The starting design is a 93-residue minibinder modelled against a DUF6968 domain-containing protein from Caulobacter.

Target sequence: MSDALQVPLAEGVACERTYWIVMDGEPRPLFIRWLQPQPMEVGWECPVQTTWPDGRVRIRRIGGEDSAQALFLAFCMVGSELIVSKNPVYWFDLNDDLGLPMLSAVADVVAERKARFEAK

Starting design: MDGFYGEIKSPGFRFSFYSDSDDDEDRLLFMVFMAQMIIARLSEENMEDSELYKEAREFLRDVLNNPDADIEEASEEFEELVSEFKELEEERQ

A model of the two together, with the target as the first chain:
Amino acid sequence: MSDALQVPLAEGVACERTYWIVMDGEPRPLFIRWLQPQPMEVGWECPVQTTWPDGRVRIRRIGGEDSAQALFLAFCMVGSELIVSKNPVYWFDLNDDLGLPMLSAVADVVAERKARFEAK
Amino acid sequence: MDGFYGEIKSPGFRFSFYSDSDDDEDRLLFMVFMAQMIIARLSEENMEDSELYKEAREFLRDVLNNPDADIEEASEEFEELVSEFKELEEERQ
Repeated sequence: MSDALQVPLAEGVACERTYWIVMDGEPRPLFIRWLQPQPMEVGWECPVQTTWPDGRVRIRRIGGEDSAQALFLAFCMVGSELIVSKNPVYWFDLNDDLGLPMLSAVADVVAERKARFEAK
Repeated sequence: MDGFYGEIKSPGFRFSFYSDSDDDEDRLLFMVFMAQMIIARLSEENMEDSELYKEAREFLRDVLNNPDADIEEASEEFEELVSEFKELEEERQ
């Protein structure tokens, strides 16, 4: 029986994931960190850190009514970030759904973009 | 600072977006995500038959299907969309 299979996330990180972005035919790592949601004067915000393969770092802060909504919207925001990328991005393979939520009101529009890229 | 900020606030709905960058990639992300939020809010308000809802969906579709679109032109259309949305939300209070 193994009891030591996971290491804790870094302090202040709520969750994280590595995606792969194809640049010049080569998959390269793209790191996403959702940081612990923080209260604001009114509402909550979830900081998100995106680290691109060239080392570029982007910080976004997504606000919502409570910590749960801020985090949920932050997941949706990263989904949009990866969908608008000019390079293909995947989690496990190029046809996956990235494992991120999508606002149901726009799912059909996003599906149109994916079909267009596959047709090339 | 160098970034930009946007928000939607109405009864029972609060959303804000801040980015530490205003390069074209971040401006595009902001517009795409804000358009999605506007569409989702209008759907929640049962406004799917409105001209604004149709315009917001067309904007999102145009931006997502034309990756080489002029960012400045898209920004002008986006600002009109946000202005119309804010007017509609004020009238519905």

The binder's second strand pairs with a target strand through backbone hydrogen bonds. Just beyond it, binder D23, E25 and D26 form salt bridges with a patch of target arginines, R56, R58 and R60. The binder's first helix lies across a largely nonpolar surface that includes target L73, M77 and V84, while its second helix meets the target from A105 to R116.

All structures and effects on binding described here are computed predictions, and none is a laboratory measurement. Each mutant is built on and compared with the reference, meaning the best design so far.

## Mutant 1

Q: What do A40E in the first helix and R57M in the second do together?

A: They are predicted to weaken binding. E40 rests against target L103, which alanine only grazes. M57 touches target A105 but gives up arginine's hydrogen bond to that residue's backbone and its salt bridge with target D108. Losing these bonds or placing a charge beside leucine could each be responsible.

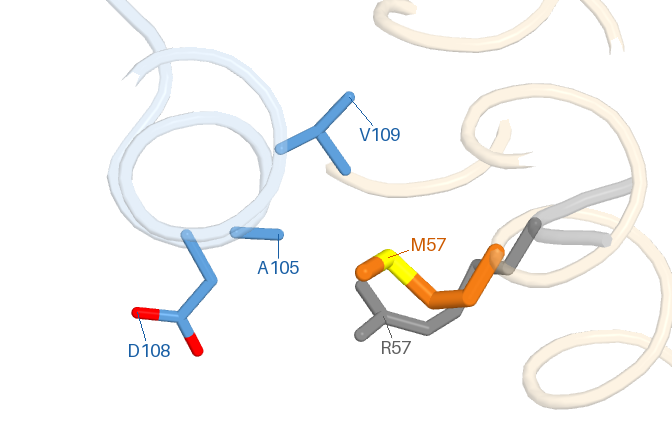
R57M, with the old side chain in gray, the new one in orange, and target A105, D108 and V109 in blue. Throughout, dashed lines are the polar contacts of just the one model drawn; a bond that most other predictions lack is treated as absent in the text.

## Mutant 2

Q: How does the design fare with D26N and L28F, both in the first helix?

A: It is expected to be a weaker binder. Neutral N26 hydrogen-bonds to target R60, whereas aspartate forms salt bridges with both R58 and R60. F28 makes fuller contact with target V84 than leucine does, but this may not repay the lost charge attraction.

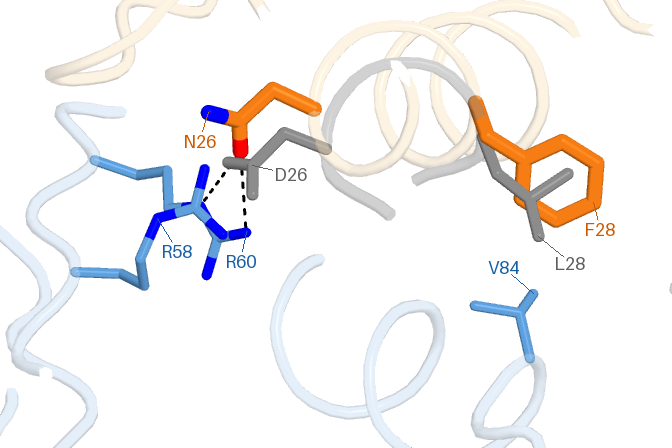
D26N and L28F with target R58, R60 and V84.

## Mutant 3

Q: What follows from P67T, in the loop after the second helix?

A: Predicted binding is about unchanged, and the starting design remains the reference. Neither proline nor threonine keeps a steady contact with the target, which probably explains the tolerance.

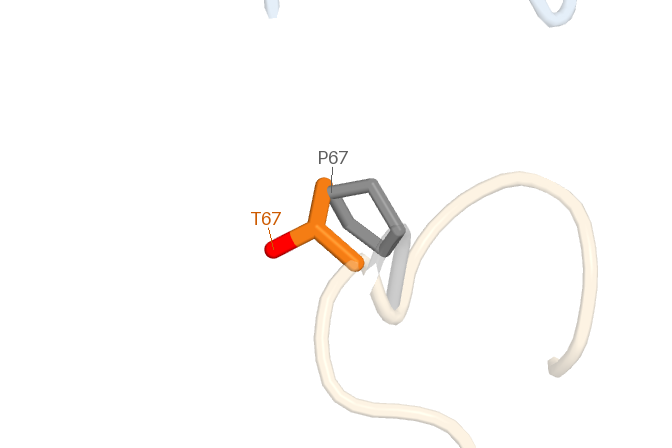
P67T, with no target residue near enough to be drawn.

## Mutant 4

Q: What is the effect of L60V in the second helix?

A: By the model, this mutant is less likely to bind. Leucine nestles against target V106 and V109, while valine, a carbon shorter, only brushes V109. Although binder L64 picks up contacts with target I83 and V84, the result suggests that position 60 needs reach as well as nonpolar character.

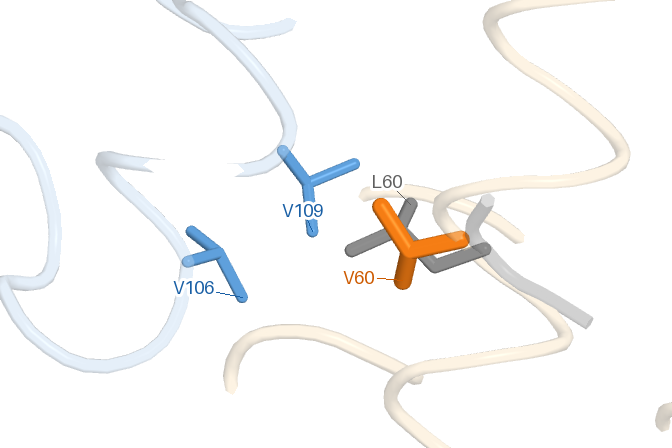
L60V with target V106 and V109.

## Mutant 5

Q: What happens when M37W in the first helix joins R57K in the second?

A: The pair is predicted to weaken binding greatly. Flexible methionine fits against target L73, whereas bulky tryptophan only skims L73 and L103. K57 preserves arginine's bonds to target A105 and D108, so tryptophan is the likelier cause, though neither edit is tested alone. Binder S16 also loses a hydrogen bond to target G63.

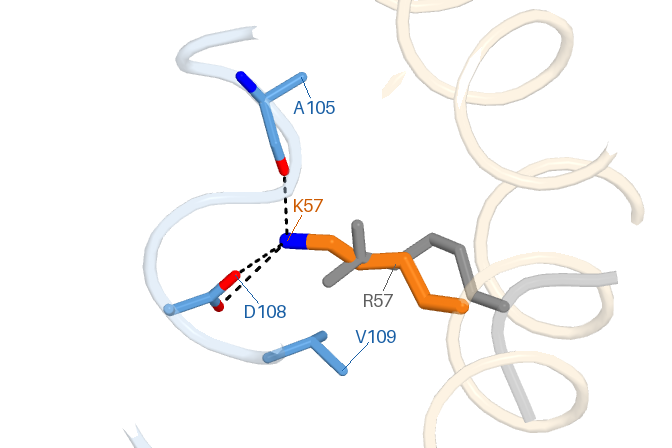
R57K with target A105, D108 and V109.

## Mutant 6

Q: What does Y18E do in the second strand?

A: It is predicted to strengthen binding, and this mutant becomes the reference. The backbone hydrogen bond to target R61 survives, while the ring's contact with that arginine goes. Elsewhere, binder L64 gains contact with target V110, and binder D26 loses its salt bridge with target R58. A negative charge may suit this arginine-rich strand, but E18 forms no salt bridge, so the contacts leave the gain unexplained.

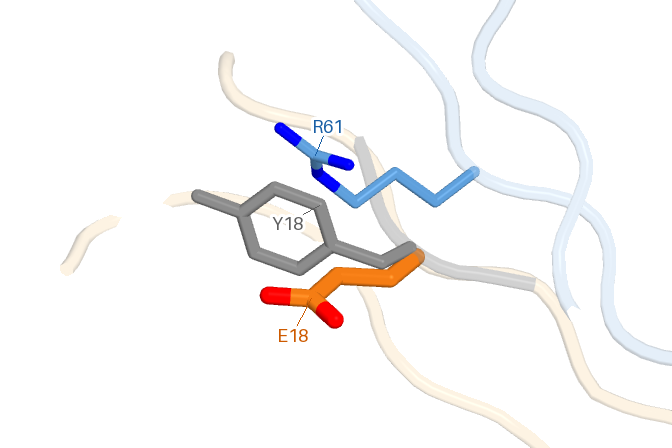
Y18E beside target R61.

## Mutant 7

Q: How do E25W in the first helix and the loop edit P67F affect the design?

A: The result is expected to be a weaker binder. W25 lies against target W52, E81, V84 and S85 and hydrogen-bonds to E81, but the salt bridge to target R56 is gone. F67 reaches target V84, where proline only grazes target F117. The added contacts may not offset losing the charge pair or proline's restraint on the loop.

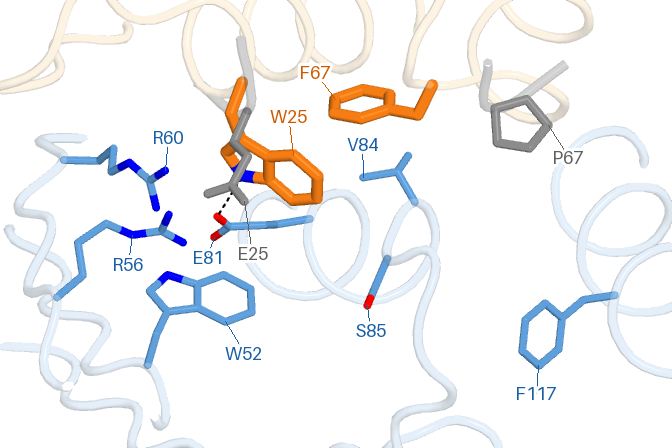
E25W and P67F among target residues including W52, R56, E81, V84 and F117.

## Mutant 8

Q: What comes of Y53F in the second helix?

A: The mutant is about as likely to bind as the reference, by the model, and is not kept. Tyrosine makes only glancing contact with target A105, and phenylalanine has no lasting contact, so the hydroxyl appears to contribute little.

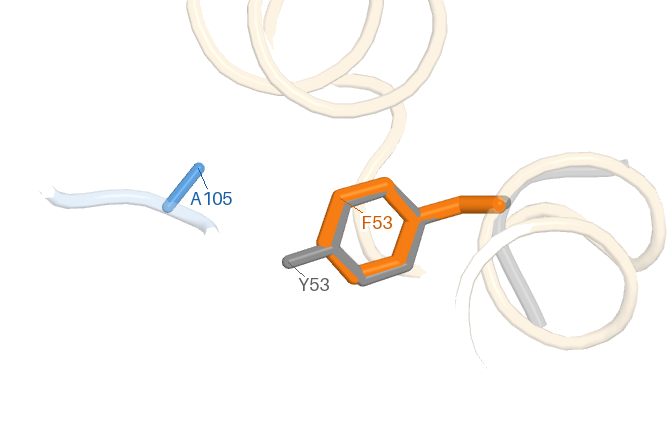
Y53F near target A105.

## Mutant 9

Q: What do F33Y in the first helix and L60G in the second produce?

A: They yield what is expected to be a much weaker binder. With its added hydroxyl, the ring at 33 stays on target M77 but trades target C76 for I62. Glycine at 60 loses leucine's contacts with target V106 and V109 and may loosen the helix. This agrees with L60V, although tyrosine's share of the damage cannot be separated.

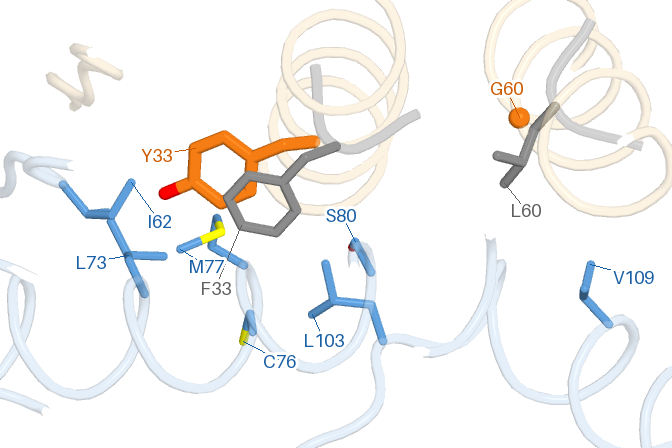
F33Y and L60G with target residues including I62, C76, M77 and V109.

## Mutant 10

Q: How does V32P in the first helix play out?

A: This edit is predicted to weaken binding sharply. Valine's contact with target V84 disappears, and binder L28 and L29 lose their hold on target V84 and S80, respectively. Proline cannot donate a helical backbone hydrogen bond, so a local distortion could explain why its neighbours suffer too.

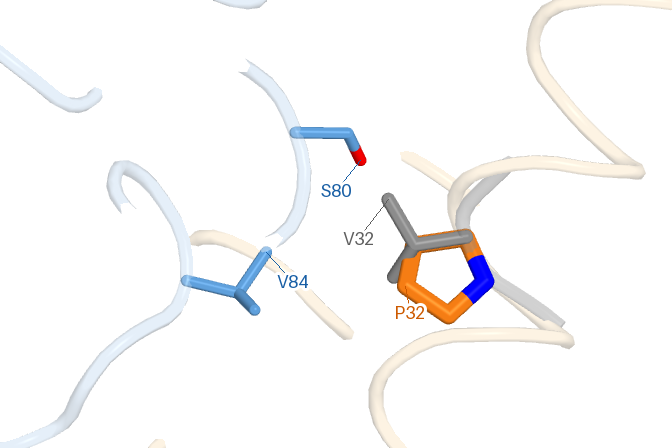
V32P with target S80 and V84.

## Mutant 11

Q: What happens with R14V in the second strand and D26E in the first helix?

A: This mutant is expected to be a stronger binder and becomes the reference, carrying both edits along with Y18E. E26 forms salt bridges with target R58 and R60, where D26 in the previous reference pairs only with R60. Glutamate's extra length plausibly helps it span both. V14, a residue well suited to strands, exchanges target V42 for G64 and keeps the backbone hydrogen bond to target E65. Either edit, or both, could supply the gain.

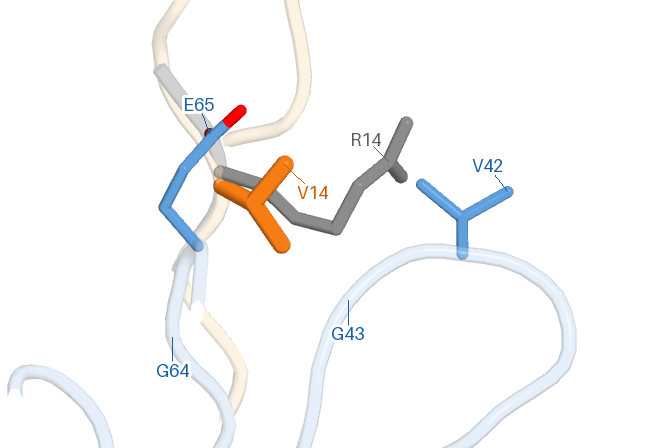
R14V with target V42, G43, G64 and E65.

## Mutant 12

Q: What is the effect of pairing E18D in the second strand with F33Q in the first helix?

A: By the model, the design is far less likely to bind. The binder shifts: the backbone at 18 pairs with target I59 instead of R61, and binder V14 leaves target G64 and E65. Q33 hydrogen-bonds to target R60 and the M77 backbone but loses target C76. Polar bonds may be a poor substitute for the ring's nonpolar fit, though either edit could drive the shift.

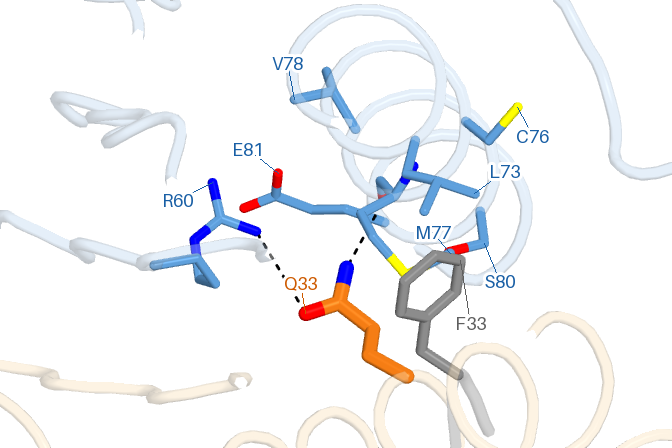
F33Q with target residues including R60, C76 and M77.

## Mutant 13

Q: Where do N65L in the second helix and E89I in the third leave the design?

A: Together they are predicted to weaken binding. Leucine lies along target V109, E112 and R113, and its backbone bonds to target R116, but asparagine's hydrogen bond to the target K114 backbone is lost. A polar side chain may suit these charged surroundings better. Position 89 has no steady target contact in either form, so any effect there is probably indirect.

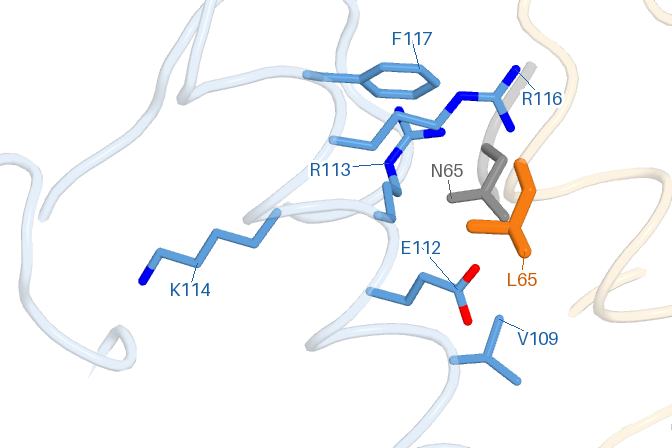
N65L with target residues including V109, E112, R113, K114 and R116.

## Mutant 14

Q: What does E26K do in the first helix?

A: It makes the design much less likely to bind, by the model. Lysine finds a salt bridge with target E81, but forfeits those with target R58 and R60 and brings a positive charge close to R60. Binder D23 and E25 lose their salt bridges too, suggesting that the charge reversal unsettles pairing across the whole arginine patch.

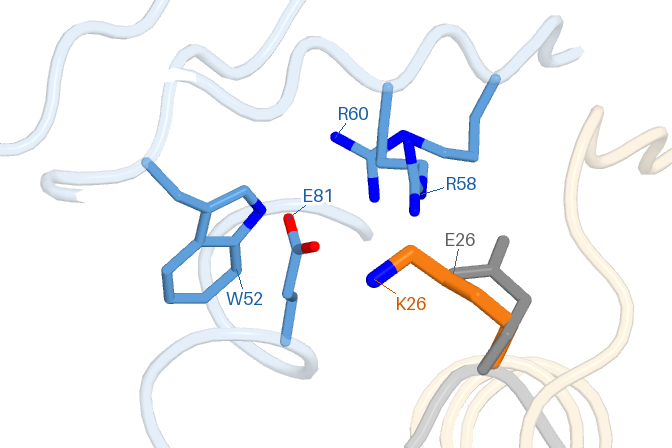
E26K with target W52, R58, R60 and E81.

## Mutant 15

Q: How do the neighbouring first-helix edits I39M and A40G fare?

A: The mutant is expected to be a far weaker binder. Isoleucine touches target A105 and V106, while methionine keeps only V106. Position 40 has marginal contact before and after, but glycine tends to destabilize helices. A poorer fit, a looser helix or both may be at work.

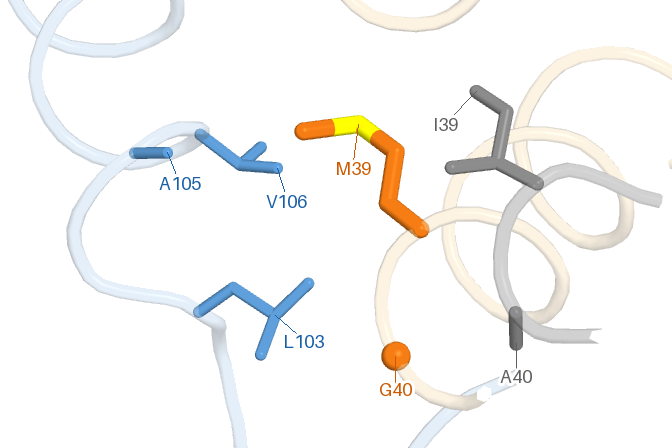
I39M and A40G with target L103, A105 and V106.

## Mutant 16

Q: What follows from F33K in the first helix?

A: The edit is predicted to weaken binding severely. Lysine still lies against target M77 but loses target C76, and it puts a charge on a largely nonpolar surface. Made alone, this edit points to the value of phenylalanine, consistent with the mutants carrying the more polar tyrosine or glutamine here.

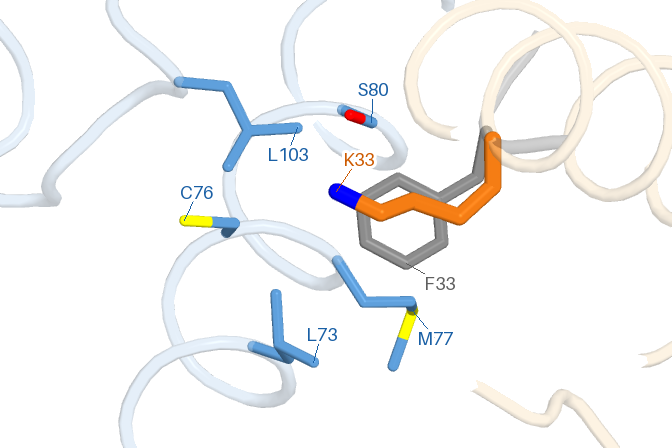
F33K with target L73, C76, M77, S80 and L103.

## Mutant 17

Q: What comes of A40M in the first helix?

A: A weaker binder is expected, so the reference stands. Methionine gains contact with target L103, where alanine only brushes target A105. Meanwhile, binder R57 and L64 lose contact with target V109 and V110, and binder N65 loses its hydrogen bond to target K114. Extra bulk at 40 may disturb the seating of the second helix, which would also fit the mutant containing A40E.

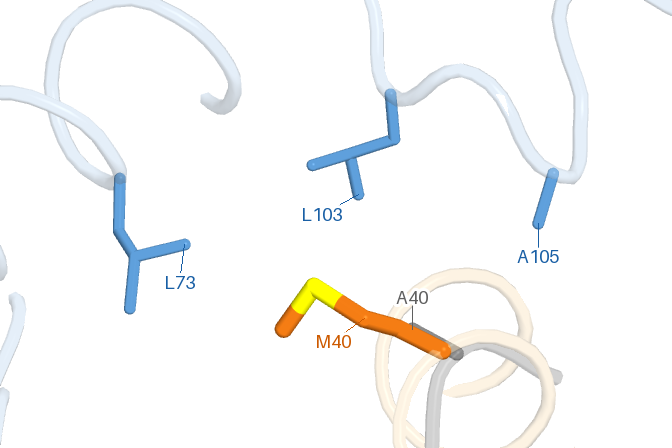
A40M with target L73, L103 and A105.

## The resulting design

The best design overall is mutant 11, which carries R14V, Y18E and D26E. It is expected to be a much stronger binder than the starting design, and its interface is predicted with confidence.

Final design: MDGFYGEIKSPGFVFSFESDSDDDEERLLFMVFMAQMIIARLSEENMEDSELYKEAREFLRDVLNNPDADIEEASEEFEELVSEFKELEEERQ

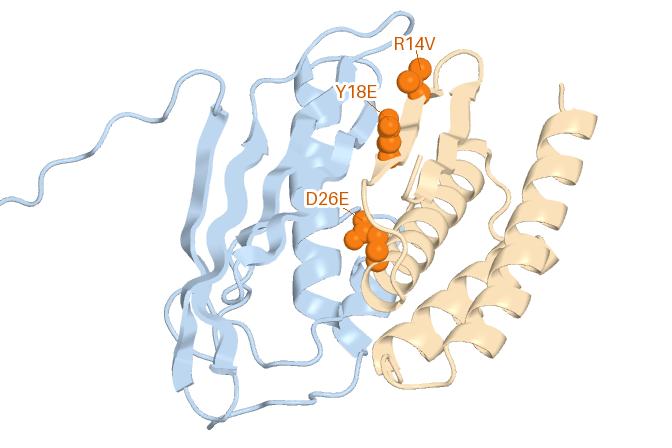
The whole final complex, with the target in pale blue, the binder in pale orange and the side chains that differ from the start as orange spheres.

## What this target wants

The predictions favor a binder whose backbone, from position 14 to 20, pairs along target I59 to E65. Glutamate is preferred to tyrosine at binder position 18, while valine at 14 is supported only in combination with D26E. Acidic side chains at binder positions 23, 25 and 26 complement target R56, R58 and R60, with E26 spanning the latter two.

The modelled nonpolar centre rests on binder L29, V32, F33, M37, I39 and L60. Single edits give the clearest support for valine at 32 against target V84, phenylalanine at 33 against target C76 and M77, and leucine at 60 against target V106 and V109. Alanine is favored at binder position 40. At the polar rim, binder R57 and R61 pair with target D108 and E112, and binder N65 bonds to the backbone of target K114.

In the binder, the predictions argue against positive charge at 26 or 33, proline at 32, a shorter side chain at 60 and added bulk at 40. Paired edits suggest, less firmly, avoiding glycine in the contacting helices, tryptophan at 37, and trading salt bridges or hydrogen bonds for extra nonpolar contact.